Interviewer: The target is an Hpt domain protein from Marinomonas: MVVDHPHFKSLKDILGRDKLVKVARSYEQDSQAKLIALEQAVQADDLDDVTHLSHSLKSASSNLALVSLASLFAQMEANASQGQTDALGELLQAAKAEYPAALRTLHELL

The starting binder is a nanobody: EVQLVESGGGLVQPGRSLTLSCAASGFTSDDYVAGWYRQAPGKQRELVAAILGGVTNFADSVKGRFTISRDNAKNSIYLQMNSLRPEDTALYYCAILIYDVLPRENPARYQYWGQGTQVTVSS

Where do they meet?

Designer: On a mostly helical surface. Numbering runs sequentially along each chain, not by an antibody scheme. The binder's CDR2 loop lies against target I14, L15, K19, K22 and V23, while CDR1 reaches I14, S59 and N63. CDR3 spans from target D4 and H7 to the stretch between S62 and A74. All structures and outcomes here are model predictions, not experimental measurements.

Interviewer: What does R109L do in CDR3?

Designer: The variant ranks far worse, so the start remains the working design. Arginine forms a salt bridge with target D4 and rests against P6 and H7. Leucine keeps only the H7 contact, and the binder also loses touch with target A60 and A74. Removing the charge pair probably contributes.

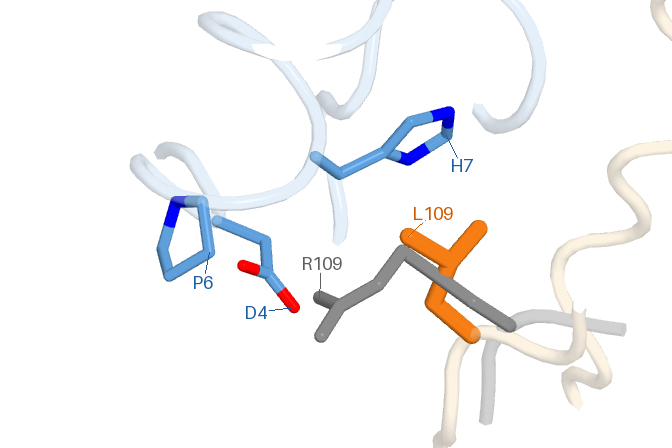
R109L beside target D4, P6 and H7, with the old side chain gray, the new one orange and target residues blue. Throughout, dashed lines are the polar contacts of just the one model drawn; only those that persist from model to model count as bonds in the text.

Interviewer: And N57F in CDR2, together with R109N?

Designer: Predicted binding is greatly reduced. Binder N57 hydrogen-bonds to the backbone of target I14 and L15, which a phenylalanine side chain cannot do, and asparagine at 109 lacks arginine's charge. The variant has no reliable placement on the target, and either edit could be responsible.

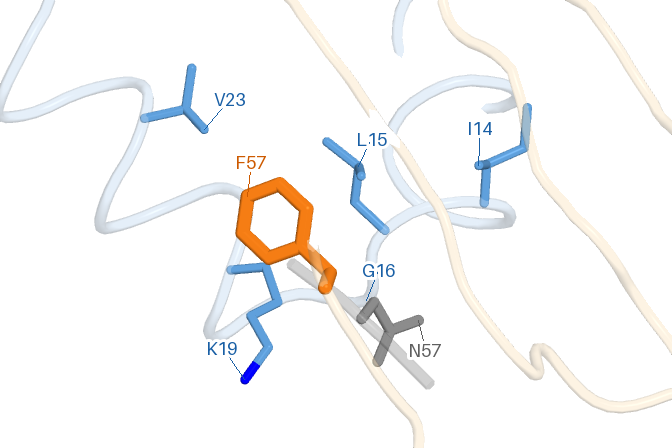
N57F with target I14, L15, G16, K19 and V23.

Interviewer: What about A108K in CDR3?

Designer: It ranks better and enters the working design. Neither alanine nor lysine makes a consistent target contact here, and binder D31 stops resting against target A60. The contacts do not explain the gain.

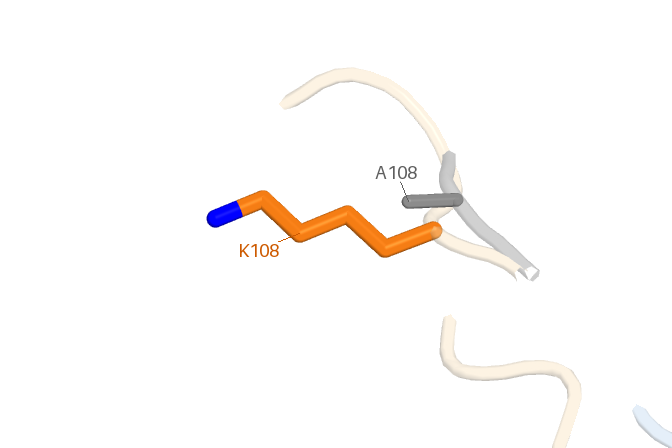
A108K, with no target residue close enough to be drawn.

Interviewer: How do V55Y and N57Q fare together in CDR2?

Designer: The modelled interaction gets much weaker, with no dependable bound arrangement. Binder V55 fits against target K19, K22 and V23, where tyrosine may be too large. Glutamine keeps the amide of N57, but its extra carbon could misalign the bonds to the target backbone. The two effects cannot be separated.

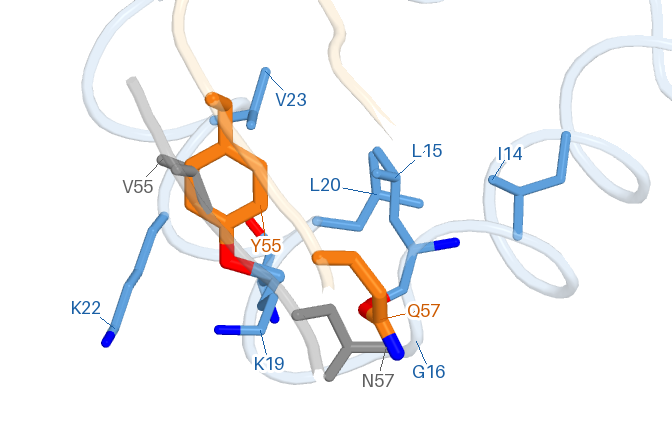
V55Y and N57Q with target I14, L15, K19, K22 and V23.

Interviewer: What happens with Y32S in CDR1?

Designer: It is predicted to be severely damaging. Tyrosine only grazes target N63, yet with serine the binder's placement becomes uncertain. So slight a contact hardly explains that, although the ring might support the shape of the binder's own loops.

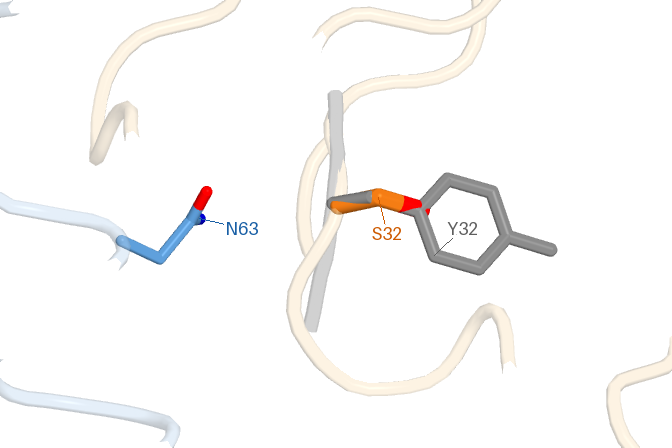
Y32S laid onto the earlier design's pose, beside target N63.

Interviewer: And Y99F in CDR3?

Designer: Predicted binding is essentially unchanged, and Y99 stays. Without the hydroxyl, the hydrogen bond to target D4 goes, and a backbone bond to S62 is also lost. The ring still lies against target D4, H7, S62, A65 and V67, suggesting that its fit matters more than those bonds.

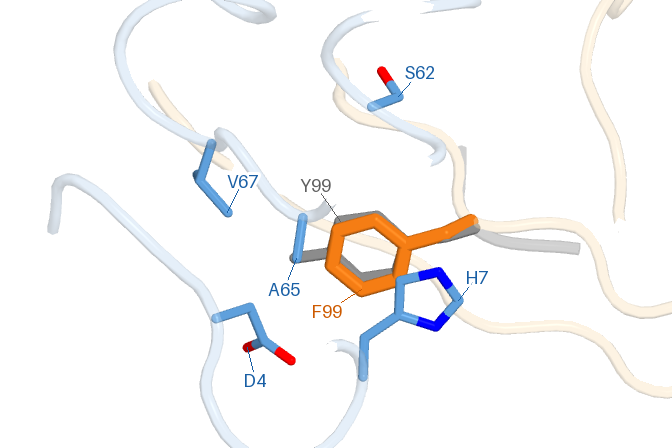
Y99F among target D4, H7, S62, A65 and V67.

Interviewer: What does P107F do in the same loop?

Designer: It is predicted to be tolerated, but is not carried forward. Proline brushes target V67, whereas phenylalanine leans on D4. The backbones of binder L102 and R104 gain hydrogen bonds to target S71, and binder E105 gains one to target M1, while binder Y99 loses its bond to target S62. New contacts need not add up to an advantage.

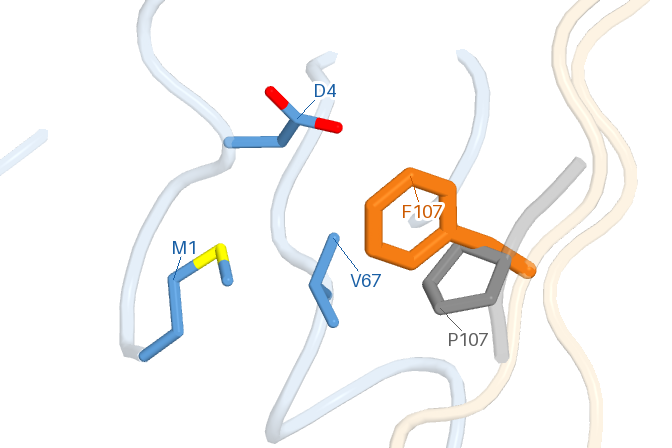
P107F with target M1, D4 and V67.

Interviewer: Suppose CDR3 takes both L97G and R109I.

Designer: That variant is predicted to bind far more weakly, and its position on the target is unresolved. In the working design, binder L97 rests against target H7, and R109 now hydrogen-bonds to target S10. Glycine removes a packing side chain and adds flexibility, while isoleucine's side chain cannot hydrogen-bond. Either loss could matter.

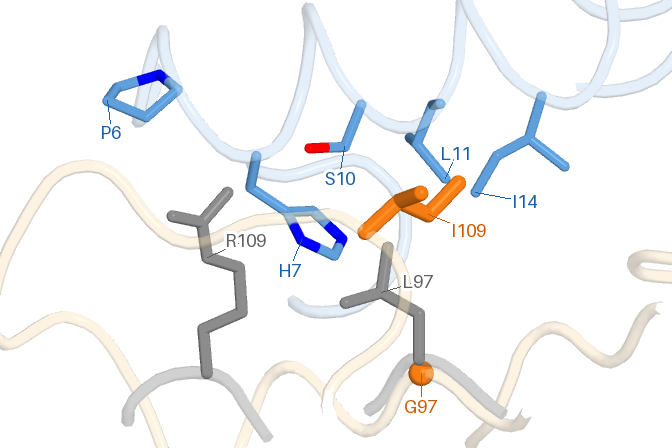
L97G and R109I laid onto the earlier design's pose, with target P6, H7, S10, L11 and I14.

Interviewer: How about L52F in CDR2?

Designer: It ranks far worse. Leucine sits against the hydrophobic target residues L15 and V23, and with phenylalanine no convincing complex emerges. Both side chains are greasy, so the likely problem is shape: a broad, rigid ring may not fit where leucine does.

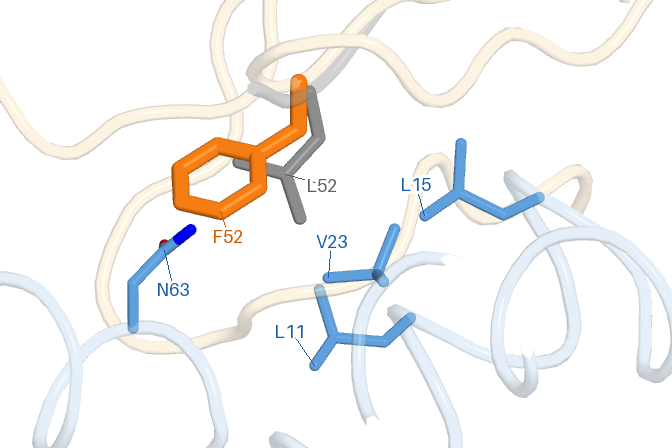
L52F laid onto the earlier design's pose, with target L11, L15, V23 and N63.

Interviewer: What comes of D31A in CDR1?

Designer: Predicted binding is improved, so D31A joins A108K in the working design. Aspartate contacts target S59 and N63 and hydrogen-bonds to the backbone of A60. Alanine merely skims S59, S62 and N63. Binder R109 gains a hydrogen bond to target H7, while binder L52 and Y99 shed some contacts. Perhaps stripping water from a charged group at this uncharged patch costs more than its bond repays.

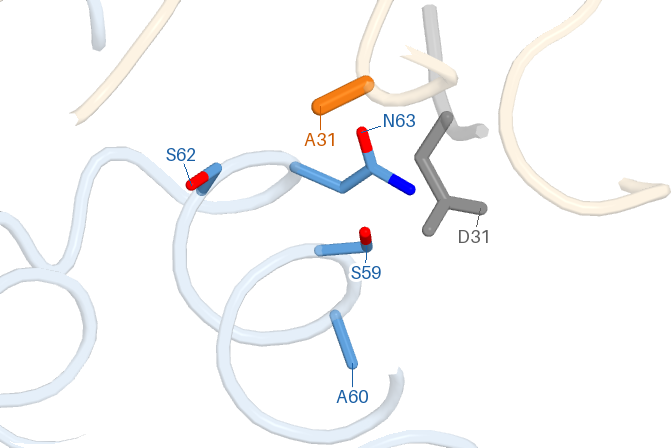
D31A beside target S59, A60, S62 and N63.

Interviewer: And F58Y in CDR2 with P103V in CDR3?

Designer: The pair ranks about the same and is not kept. Neither ring at binder position 58 engages the target consistently. Valine at 103 touches target A74 and Q75 just as proline does, so another compact nonpolar residue seems to serve there.

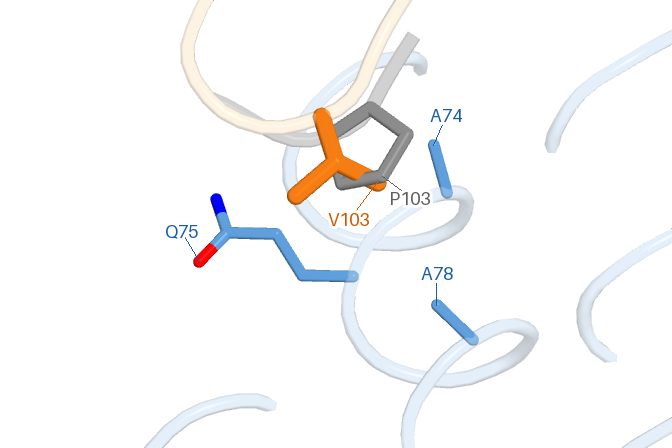
P103V with target A74, Q75 and A78.

Interviewer: What about L52Y plus V55K in CDR2?

Designer: Together they are predicted to be very damaging, leaving no trustworthy pose. In the working design, binder L52 meets target L15 and N63, and binder V55 meets target K19 and V23. Tyrosine may crowd its site, as suspected for phenylalanine, and lysine could be repelled by target K19. This variant isolates neither effect.

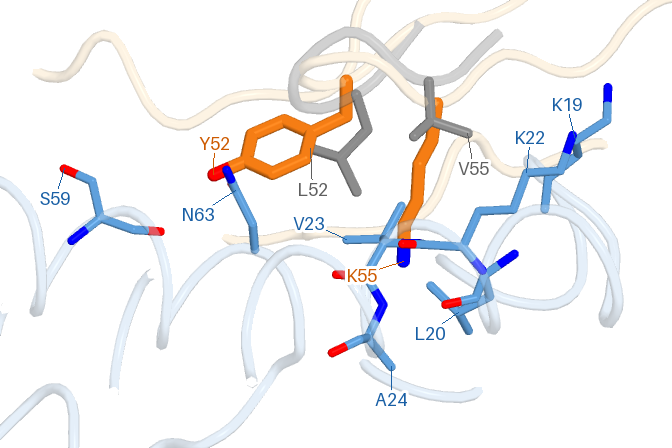
L52Y and V55K laid onto the earlier design's pose, with target K19, K22, V23 and N63.

Interviewer: How does CDR3 respond to L102S with R104Y?

Designer: The modelled interaction holds about steady, and neither edit is retained. Serine, like leucine, only brushes target S71 and A74. Arginine at 104 lies against target Q75, whereas tyrosine just reaches A78. Both positions appear peripheral.

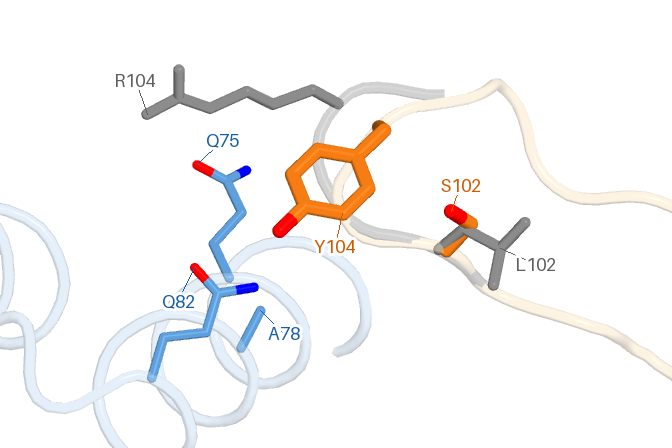
L102S and R104Y with target Q75, A78 and Q82.

Interviewer: And N57D in CDR2 with V101Y in CDR3?

Designer: Predicted binding is sharply reduced. Aspartate gains a salt bridge with target K19 but loses the backbone bonds to I14 and L15, plausibly because it lacks asparagine's hydrogen-bond donor. At 101, valine contacts target A70 and S71, while tyrosine shifts to S62, V67 and A70. Binder R109 also loses its bond to target H7. Whichever edit is responsible, the new charge pair does not compensate.

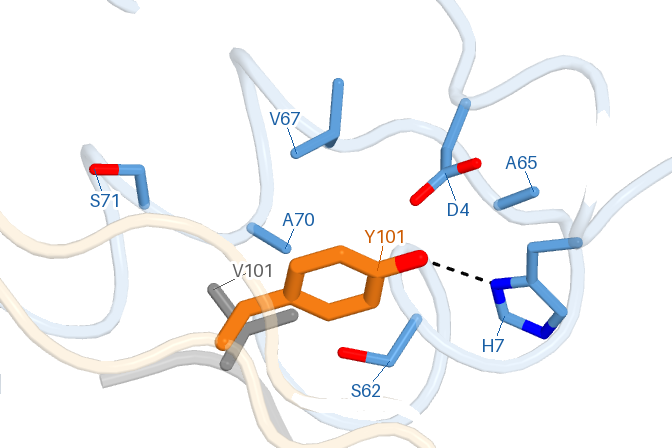
V101Y with target residues including S62, V67, A70 and S71.

Interviewer: What does L102S do alone?

Designer: It ranks level with the working design, which keeps leucine. Either side chain makes only glancing contact with target S71 and A74, so hydrophobic bulk at this CDR3 position apparently contributes little.

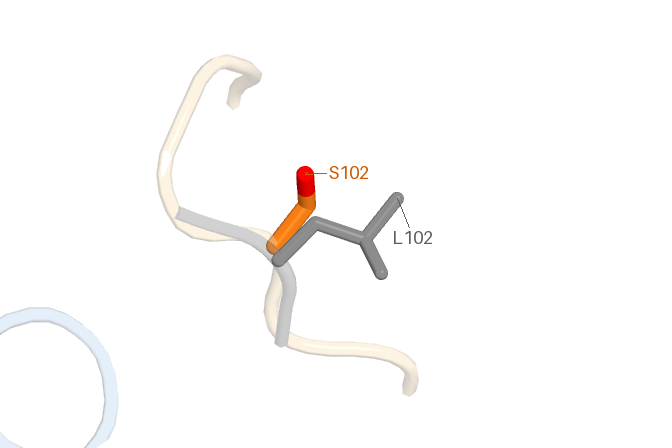
L102S, with no target residue near enough to be drawn.

Interviewer: And R109S?

Designer: It is predicted to be tolerated, though arginine stays. By now, R109 hydrogen-bonds to target H7 and S10, with no salt bridge to D4. Serine keeps both the bond and the packing with H7, and binder L97 gains contact with target I14. A polar contact may be enough here, which leucine could not supply. However, R109L acts on a different working design, so the comparison is imperfect.

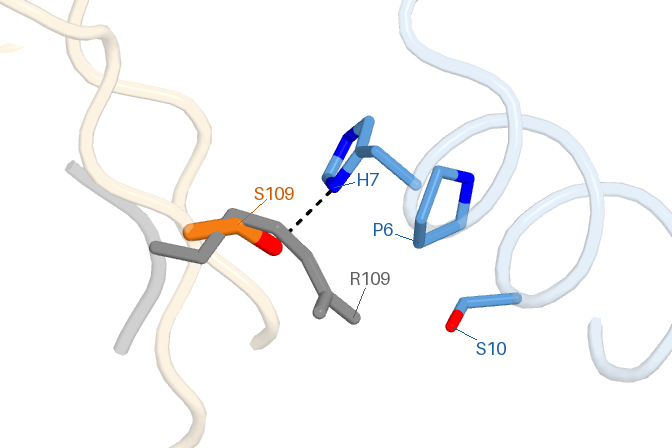
R109S beside target P6, H7 and S10.

Interviewer: What about G53A in CDR2 with E105G in CDR3?

Designer: The variant is predicted to bind more tightly, and both edits are kept. Glycine at 53 has no lasting target contact, while alanine lightly touches target V23 and N63. Position 105 has none before or after. The methyl might fill a small gap or steady CDR2, and glycine might relax CDR3, but the contacts explain little and neither edit can take the credit alone.

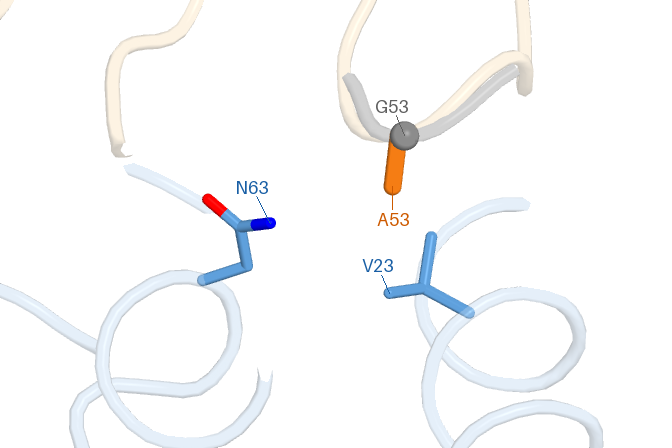
G53A with target V23 and N63.

Interviewer: Which design ranks best overall?

Designer: The one carrying D31A, G53A, E105G and A108K. It ranks far better than the start, and its interface is predicted with confidence. Its sequence is: EVQLVESGGGLVQPGRSLTLSCAASGFTSDAYVAGWYRQAPGKQRELVAAILAGVTNFADSVKGRFTISRDNAKNSIYLQMNSLRPEDTALYYCAILIYDVLPRGNPKRYQYWGQGTQVTVSS

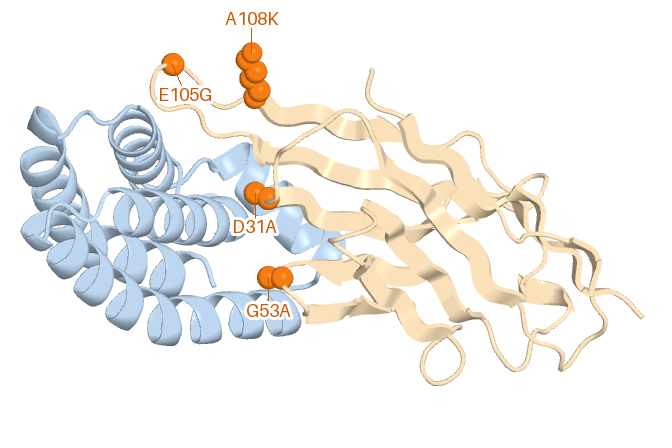
The whole final complex, with the target pale blue, the binder pale orange and side chains that differ from the start as orange spheres.

Interviewer: So what does this target want from a binder?

Designer: In CDR2, the predictions favor aliphatic side chains, L52 and V55, against the target surface around L15, K19 and V23, with binder N57 bonding to the backbone of target I14 and L15. They disfavor an aromatic ring at 52. Every variant altering 55 or 57 also ranks far worse, though each carries a second edit.

In CDR1, they favor alanine over aspartate at 31, facing target S59 and N63, and keeping Y32 despite its slight contact.

In CDR3, they favor keeping an aromatic ring at 99 against target D4, H7 and S62, and a residue at 109 that makes a polar contact near target H7, such as arginine or serine rather than leucine. Binder L97 and V101 look worth preserving, on the evidence of paired edits only, while 102, 103, 104 and 107 accept the replacements tried. Overall, the predictions favor leaving the close-fitting contacts intact and making modest edits around them.